# Nanobody substitutions against a Nocardia nuclear transport factor 2 family protein

Target sequence: MTIAHPDSTAAELEVRDLLGRCALCADEGHAEEYRNFYSEDAVWETGDTRQAGIAELVAAAVERRRTGVSGPGSHTRHVITTLAVTIDGPKAQAVSYLQFYRNTHATPVLALIMRYSDELCRGDDGWKITHRRITPG

Starting nanobody sequence: QVQLQESGGGLVQPGGSLRLSCAASGSDLDFYVMGWYRQVPGKERELVATINFNGLINFADSARGRFTISRGNAKNTVYLQMNNLKPEDTAVYYCWSTDAARLFRQTWGQGTQVTVSS

Computed backbone of the complex, before any changes:
């Protein structure tokens, strides 16, 4: 097992924090805040659904809030638990399991577990997700 | 593998009423949010109403006060009651759902035509 170098450790903490804040944004933030977590050309895919570019990601997040699928007032939560991060210079990969809960204003119900495979890149404005692939957990 | 089947569309006079029904079929159904969109030729589909697993309802402004949405006893069925219909309600109405068990994959019905003749 390789122990991370100090610079690699700082990057790992930054990526872990970004992913946590991204999940908080999905639950509590405005859809436009997705620009803080995803790159301009980011790709998001799950099953046969693919969204390319930050404009599409934001539009989809807006729609999820309008329909009550997730977001503020929906009584749902994205709970990241298992998380492994690998740093390679200005690039990173992360694998995580996410528990999605519904009915969180009463007795919460675990609706599904998702597996996230993330690619990230560090630019001038910090780490951003460039590709998020979601598969069944 | 989930399929949505709409029914109840048709021709109606202004001021009339229609009730649209949508039945879902497939294995291991756990419908998270169900609802209705509509599309006028040459325009984008627009939201009409949704109902989630907790019974939370969202309406587009154009539908508020005239339409109601409900789930059937079997939970696999959603209804849209449309009252006081106007010519501008003329559109193809699509049943829509998203399901947490399928990674929030959207499923669309084939559409049912509603025509309000003036």
């Amino acid at each position: 097992m390789t122990i991370a170098h100090p610079d690699s450790t700082a990057a790992e903490l930054e990526v872990r924090d970004l992913l946590g804040r991204c999940a908080l944004c999905a639950d509590e933030g405005h859809a436009e805040e997705y620009r803080n977590f995803y790159s301009e050309d980011a790709v998001w895919e799950t099953g046969d659904t693919r969204q390319a570019g930050i404009a599409e990601l934001v539009a989809a997040a807006v729609e999820r809030r309008r329909t009550g699928v997730s977001g503020p007032g929906s009584h749902t939560r994205h709970v990241i638990t298992t998380l492994a991060v690998t740093i390679d210079g200005p690039k990173a990969q992360a694998v995580s399991y996410l528990q999605f809960y519904r009915n969180t204003h009463a007795t919460p119900v675990l609706a599904l577990i998702m597996r996230y495979s993330d690619e990230l890149c560090r630019g001038d404005d910090g780490w951003k997700i460039t590709h998020r692939r979601i598969t069944p957990g | 593998q989930v399929q949505l089947q709409e029914s109840g569309g048709g021709l109606v006079q202004p001021g009339g009423s229609l009730r649209l029904s949508c039945a879902a079929s497939g294995s291991d159904l756990d419908f998270y949010v169900m609802g209705w969109y509509r599309q006028v030729p040459g325009k984008e589909r627009e939201l009409v109403a949704t109902i989630n697993f907790n019974g939370l309802i969202n309406f587009a402004d154009s539908a508020r006060g005239r339409f109601t949405i409900s789930r059937g006893n079997a939970k696999n069925t959603v209804y849209l009651q449309m009252n006081n219909l106007k010519p501008e309600d003329t559109a193809v109405y699509y049943c829509w759902s998203t399901d947490a068990a399928r990674l929030f994959r959207q499923t669309w019905g084939q559409g049912t035509q509603v025509t309000v003749s003036s």

The target is a nuclear transport factor 2 family protein from Nocardia, possibly a single domain of it. Numbering runs sequentially along each chain and follows no antibody scheme. All structures and binding effects here are computed estimates, and none has been measured.

The site spans a helix, neighboring loops and several strands. In the starting design, binder Tyr37, Leu47, Thr50 and Trp96 meet the target's helical Glu63, Arg66 and Thr67. Binder Leu103 and Phe104, in CDR3, cover a largely nonpolar patch around target Met114. Salt bridges link binder Asp30 to target Arg102 and binder Arg105 to target Asp48. Each design modifies the current lead, which is initially the starting sequence.

## 1. N54Y

Binder Asn54, in CDR2, only grazes target Ser74, His75, Asn103 and His105. Once N54Y is made, the binder is predicted to grip more loosely than the current lead. No reliable pose emerges, but an aromatic ring may be too bulky for these polar loops.

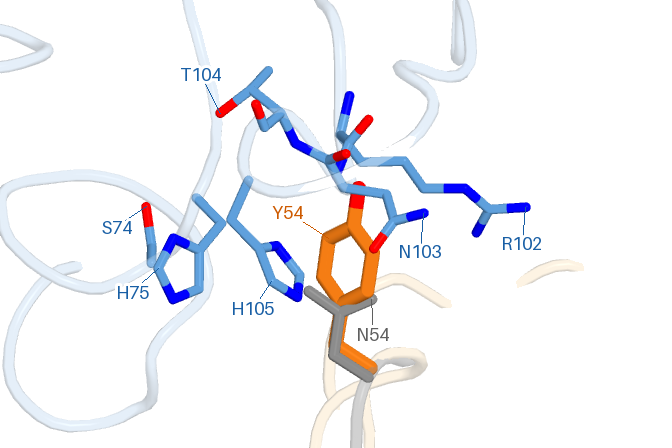
N54Y laid onto the earlier pose near target Ser74, His75 and Asn103, with the old side chain gray, the new one orange and target residues blue. These views use one predicted model apiece and draw its polar contacts as dashes; the text goes by what most predictions agree on, which may be fewer bonds.

## 2. A101G

Binder Ala101, in CDR3, lightly brushes target Leu112. The A101G variant is expected to bind worse and is dropped. Its placement is uncertain. So small a contact explains little, although glycine may make the loop too flexible.

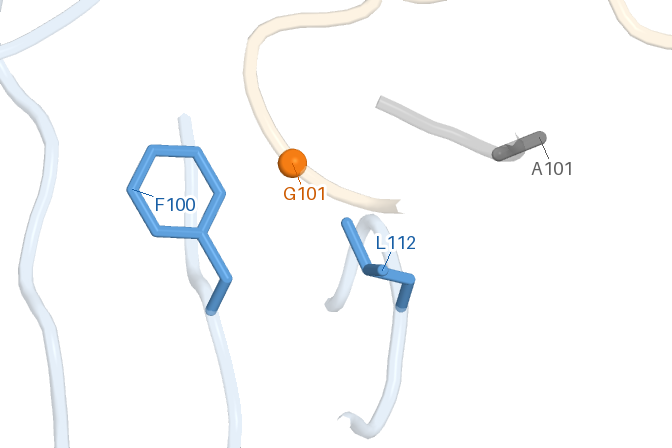
A101G laid onto the earlier pose, with target Phe100 and Leu112.

## 3. F53I

Binder Phe53, in CDR2, rests against target Thr76 and Arg102. Per the model, F53I probably impairs recognition, and it is rejected. The complex is not confidently resolved. Isoleucine branches close to the backbone, a shape that may fit poorly against the arginine.

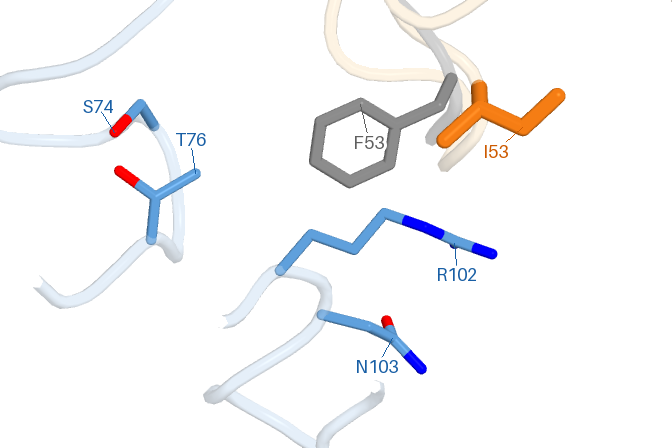
F53I beside target Thr76 and Arg102.

## 4. A100S, A101G, L103F and F104I

In CDR3, binder Ala100 and Ala101 skim target Leu112. Binder Leu103 contacts target Thr46, Met114 and Ile134 to Pro136, while binder Phe104 contacts target Val69, Phe100 and Met114. After A100S, A101G, L103F and F104I, the binder shows a predicted loss in affinity, and the set is discarded. No dependable pose results. Reshaping the nonpolar contacts may hurt, but A101G is already unfavorable alone.

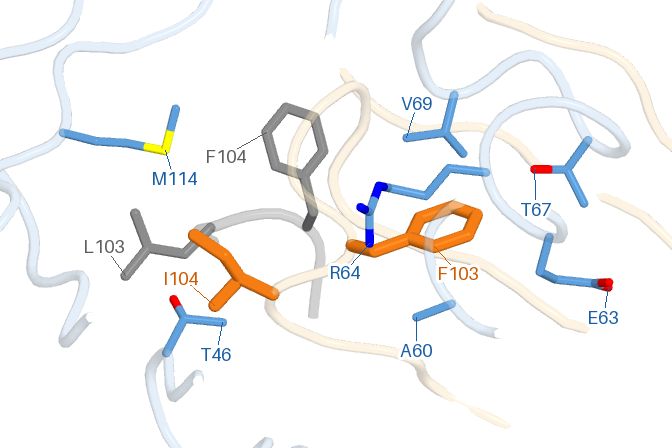
L103F and F104I laid onto the earlier pose, near target Thr46, Val69 and Met114.

## 5. D30W

Binder Asp30, in CDR1, forms a salt bridge with target Arg102. With D30W, the modelled grip is looser, so the starting design remains the current lead. The variant has no well-defined pose. Tryptophan removes the charge and adds bulk, and either could be responsible.

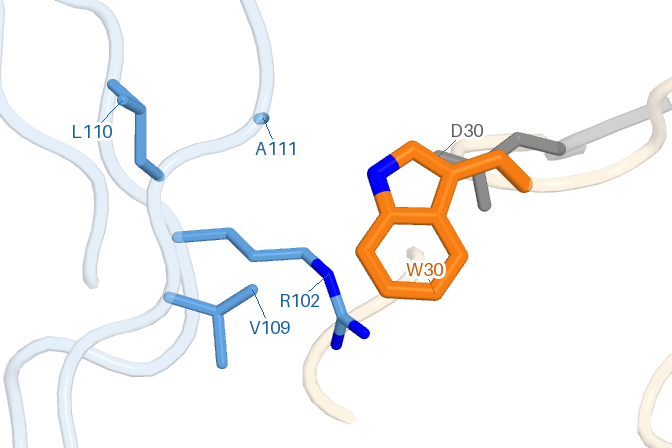
D30W near target Arg102, Val109 and Ala111.

## 6. A100V

Binder Ala100 makes only glancing contact with target Leu112. The A100V variant is predicted to bind far better and becomes the current lead. Binder Val100 packs against target Phe100, and binder Phe31 gains contact with target Val109. The added methyl groups likely fill a nonpolar gap that alanine leaves open.

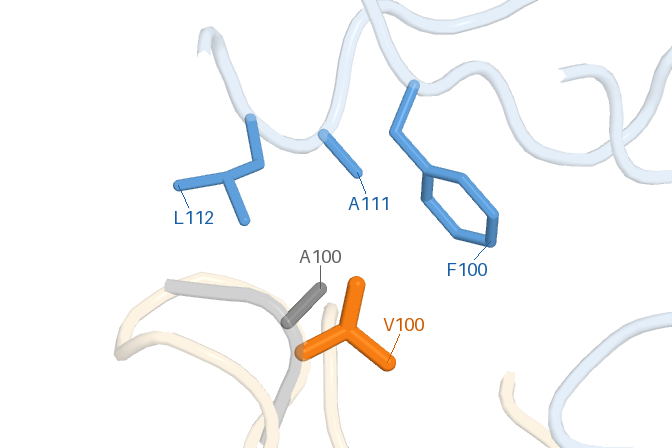
A100V with target Phe100, Ala111 and Leu112.

## 7. N54D

In the current lead, binder Asn54 lies against target Asn103. Per the model, N54D probably enhances recognition, and it is carried forward. Binder Asp54 keeps that contact and adds a salt bridge to target Arg102. Aspartate is nearly the same size as asparagine, so the benefit probably comes from its charge.

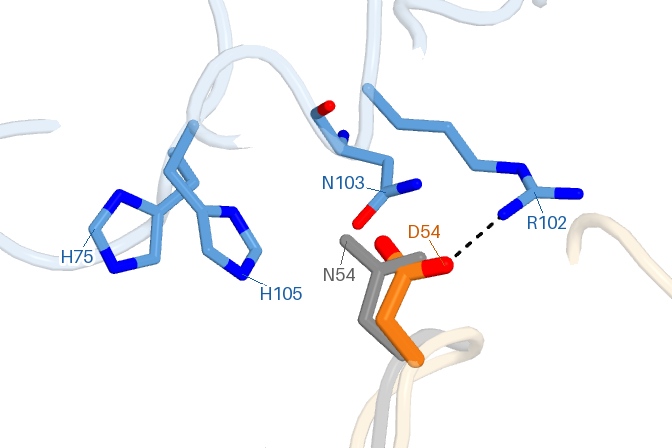
N54D with target His75, Arg102 and Asn103.

## 8. Y32L

Binder Tyr32, in CDR1, has no persistent contact with the target. After Y32L, predicted affinity is about level with the current lead, which stays in place. Leucine also makes no stable contact, consistent with a position outside the interface.

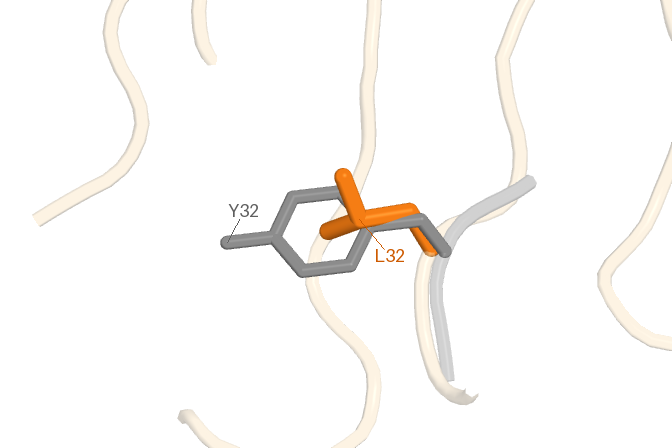
Y32L, with no target residue close enough to be drawn.

## 9. L56R

Binder Leu56, in CDR2, sits against target Ser74. Once L56R is made, the binder is expected to hold the target more loosely, and leucine is retained. The arginine contacts target His75 instead and forms no salt bridge. An unpaired positive charge may be unwelcome on the loop that approaches target Arg102.

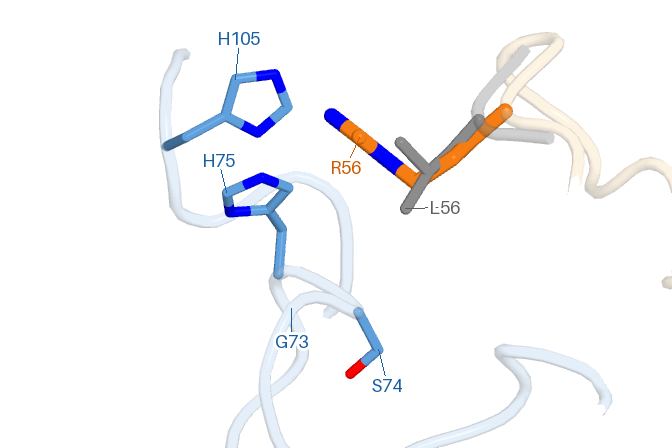
L56R near target Ser74, His75 and His105.

## 10. F53S, N58D and L103N

Binder Phe53 contacts target Arg102, and binder Asn58, in CDR2, grazes target Arg66 to Gly68. Binder Leu103 lies on target Leu112, Met114, Thr135 and Pro136. The F53S, N58D and L103N variant is predicted to bind far worse and is dropped. It yields no trustworthy pose. Replacing hydrophobic side chains with polar ones plausibly costs packing, though the individual effects cannot be separated.

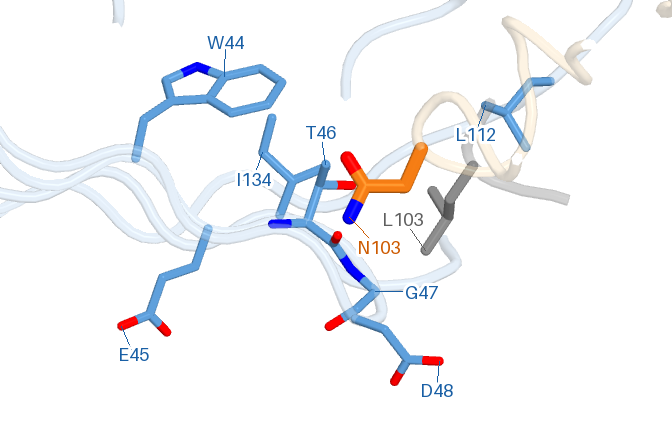
L103N laid onto the earlier pose, near target Thr46, Leu112 and Ile134.

## 11. D30E, Y32L, M34I and F53L

Binder Asp30, Tyr32 and Met34, all in CDR1, have no lasting target contact in the current lead, while binder Phe53 touches target Arg102. Per the model, D30E, Y32L, M34I and F53L together probably enhance recognition, and all are adopted. Binder Leu53 keeps the arginine contact, and the new CDR1 residues still make no consistent contact. The contacts do not explain the gain, and no single substitution can be credited.

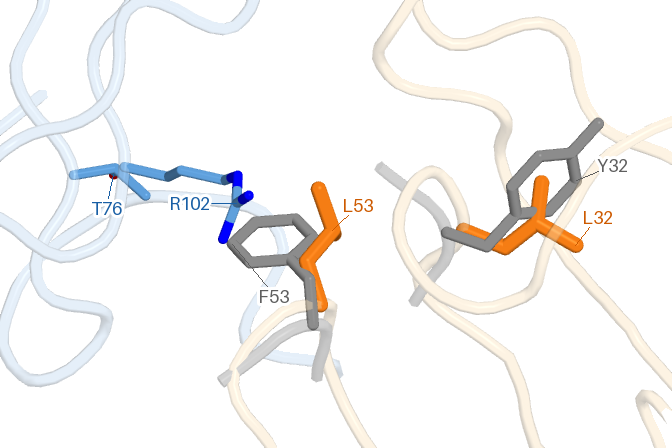
Y32L and F53L, with target Thr76 and Arg102.

## 12. L53F

Binder Leu53 leans on target Arg102. After the reversion L53F, computed affinity is roughly unchanged, so the current lead keeps leucine. The ring adds contact with target Thr76, binder Glu30 pairs with target Arg102, and binder Phe31 reaches target Ala111. These additions bring no clear benefit, suggesting that either leucine or phenylalanine packs adequately here.

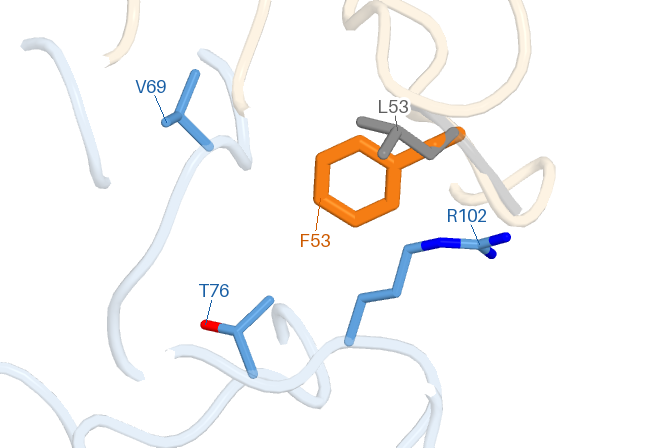
L53F with target Val69, Thr76 and Arg102.

## 13. L53F, N58Y and A101E

Binder Leu53 contacts target Arg102, binder Asn58 contacts target Thr67, and binder Ala101 brushes target Leu112. Once L53F, N58Y and A101E are made, the predicted grip is tighter, and this design becomes the current lead.

Binder Tyr58 spreads across target Arg66, Thr67 and Gly68, binder Phe53 regains target Thr76, and binder Glu101 remains marginal. Binder Asn52 gains a hydrogen bond to the target Gly68 backbone, and binder Val100 adds target Ala111. Since L53F alone is neutral, the tyrosine's broader coverage is a plausible cause, but it is not isolated.

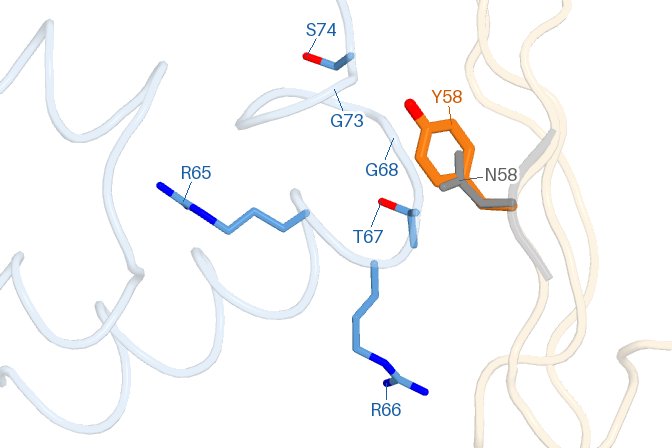
N58Y with target Arg66, Thr67 and Gly68.

## 14. T50L, D54S and Y58T

Binder Thr50, in CDR2, hydrogen-bonds to the target Thr67 backbone. Binder Asp54 pairs with target Arg102 and bonds to the target Asn103 backbone, while binder Tyr58 covers target Arg66 to Gly68. The T50L, D54S and Y58T variant is expected to bind worse and is set aside.

Binder Leu50 still touches target Thr67 but cannot make the side-chain hydrogen bond, and binder Thr58 hardly reaches target Arg66. Binder Ser54 bonds to the backbones of target His75 and Asn103, leaving target Arg102 to binder Glu30. Binder Tyr37 and Leu47 also lose packing on the helix. Together, these losses apparently outweigh the new interactions.

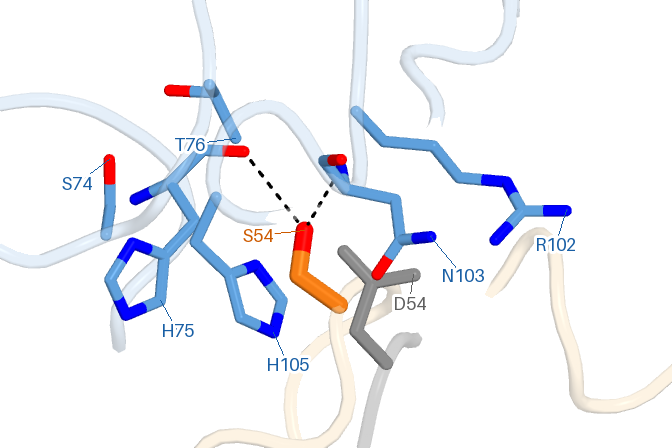
D54S with target His75, Arg102 and Asn103.

## 15. D54Y

Binder Asp54 engages target Arg102 and Asn103. Per the model, D54Y probably impairs recognition severely, and it is rejected. The tyrosine bonds to the target Ser74 backbone and contacts target His75, Asn103 and His105, and binder Thr98 reaches target Val69. However, the salt bridge disappears, as does the bond from binder Asn52 to target Gly68. As in design 1, the ring may be too large, and here it also replaces a useful charge.

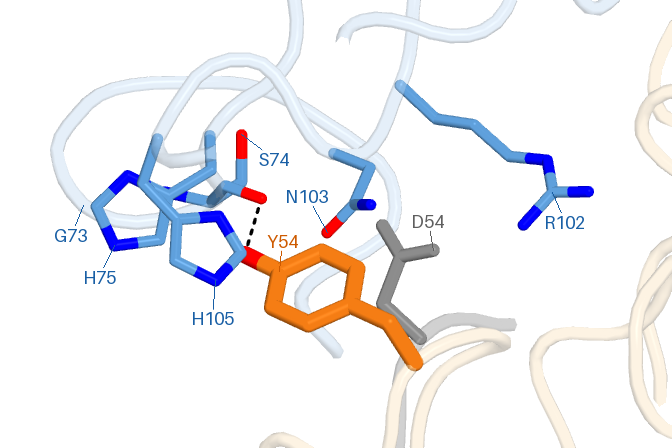
D54Y near target Ser74, His75, Arg102 and His105.

## 16. N52I

Binder Asn52, in CDR2, hydrogen-bonds to the target Gly68 backbone. After N52I, the binder shows a large predicted loss in affinity, and asparagine is kept. Isoleucine only skims target Thr67, Gly68 and Ser74. Binder Phe53 loses target Thr76 and binder Asp54 loses its salt bridge, although binder Tyr58 and Thr98 gain contacts. The asparagine therefore seems to position its neighbors as well as supply a bond.

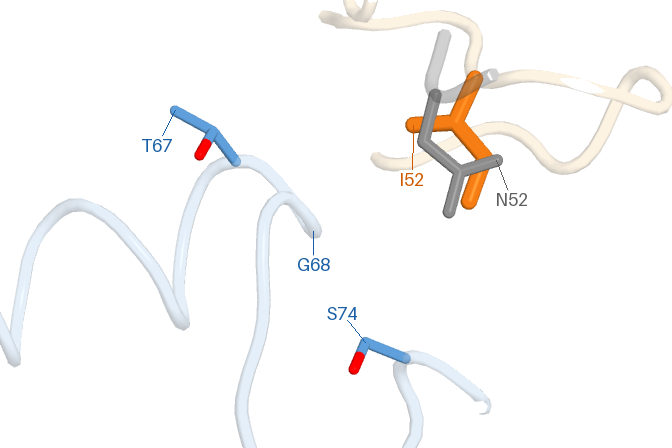
N52I with target Thr67, Gly68 and Ser74.

## 17. N52I, F53Y, D54H and L103A

Binder Asn52, Phe53 and Asp54 together engage target Gly68, Thr76, Arg102 and Asn103, while binder Leu103 covers target Met114, Thr135 and Pro136. Once N52I, F53Y, D54H and L103A are made, the modelled grip is far looser, and the set is discarded. No convincing pose is found. N52I alone could account for this, so little can be concluded about the others.

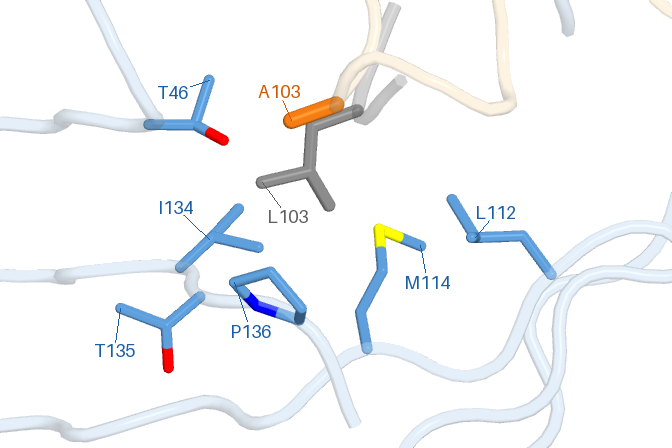
L103A laid onto the earlier pose, near target Met114, Thr135 and Pro136.

## 18. V100W

Binder Val100 sits against target Phe100 and Ala111. The V100W variant is predicted to bind far worse and is dropped. Tryptophan keeps contact with target Ala111 but loses target Phe100, and binder Asn52 loses its bond to target Gly68. The space appears to suit a residue larger than alanine but much smaller than tryptophan.

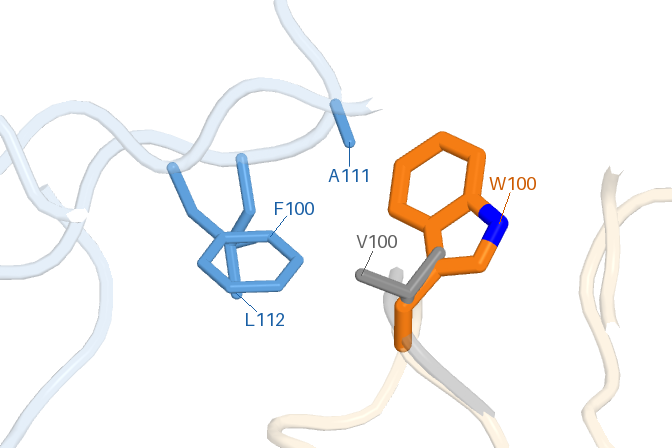
V100W with target Phe100, Ala111 and Leu112.

## Final design

Design 13 is the best overall, with a confidently modelled interface and far better predicted binding than the start. It carries D30E, Y32L, M34I, N54D, N58Y, A100V and A101E, with Phe53 restored.

Final sequence: QVQLQESGGGLVQPGGSLRLSCAASGSDLEFLVIGWYRQVPGKERELVATINFDGLIYFADSARGRFTISRGNAKNTVYLQMNNLKPEDTAVYYCWSTDVERLFRQTWGQGTQVTVSS

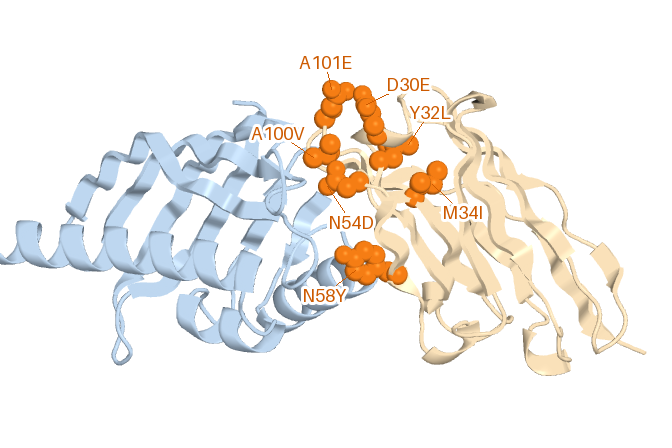
The final complex, with the target pale blue, the binder pale orange and side chains that differ from the start as orange spheres.

## What the predictions favor

On the target's nonpolar strand surface, the predictions favor a compact hydrophobic residue at binder position 100, with valine against target Phe100 and Ala111. Binder Leu103 and Phe104 cover the patch around target Met114, although they are only tested in combinations.

In CDR2, the predictions favor asparagine at position 52 for the target Gly68 backbone, phenylalanine or leucine at 53 against target Arg102, and aspartate at 54 to pair with that arginine. Binder Thr50 and Tyr58 hold the helix end around target Thr67, with support that again comes from combined substitutions. Binder Tyr37 with target Glu63 and binder Arg105 with target Asp48 are present at both start and finish but are untested.

The substitutions to avoid, by these predictions, are tryptophan at binder positions 30 and 100, isoleucine at 52 and 53, tyrosine at 54, arginine at 56 and glycine at 101. Overall, the modelled site favors close fit and well-placed polar groups over added bulk.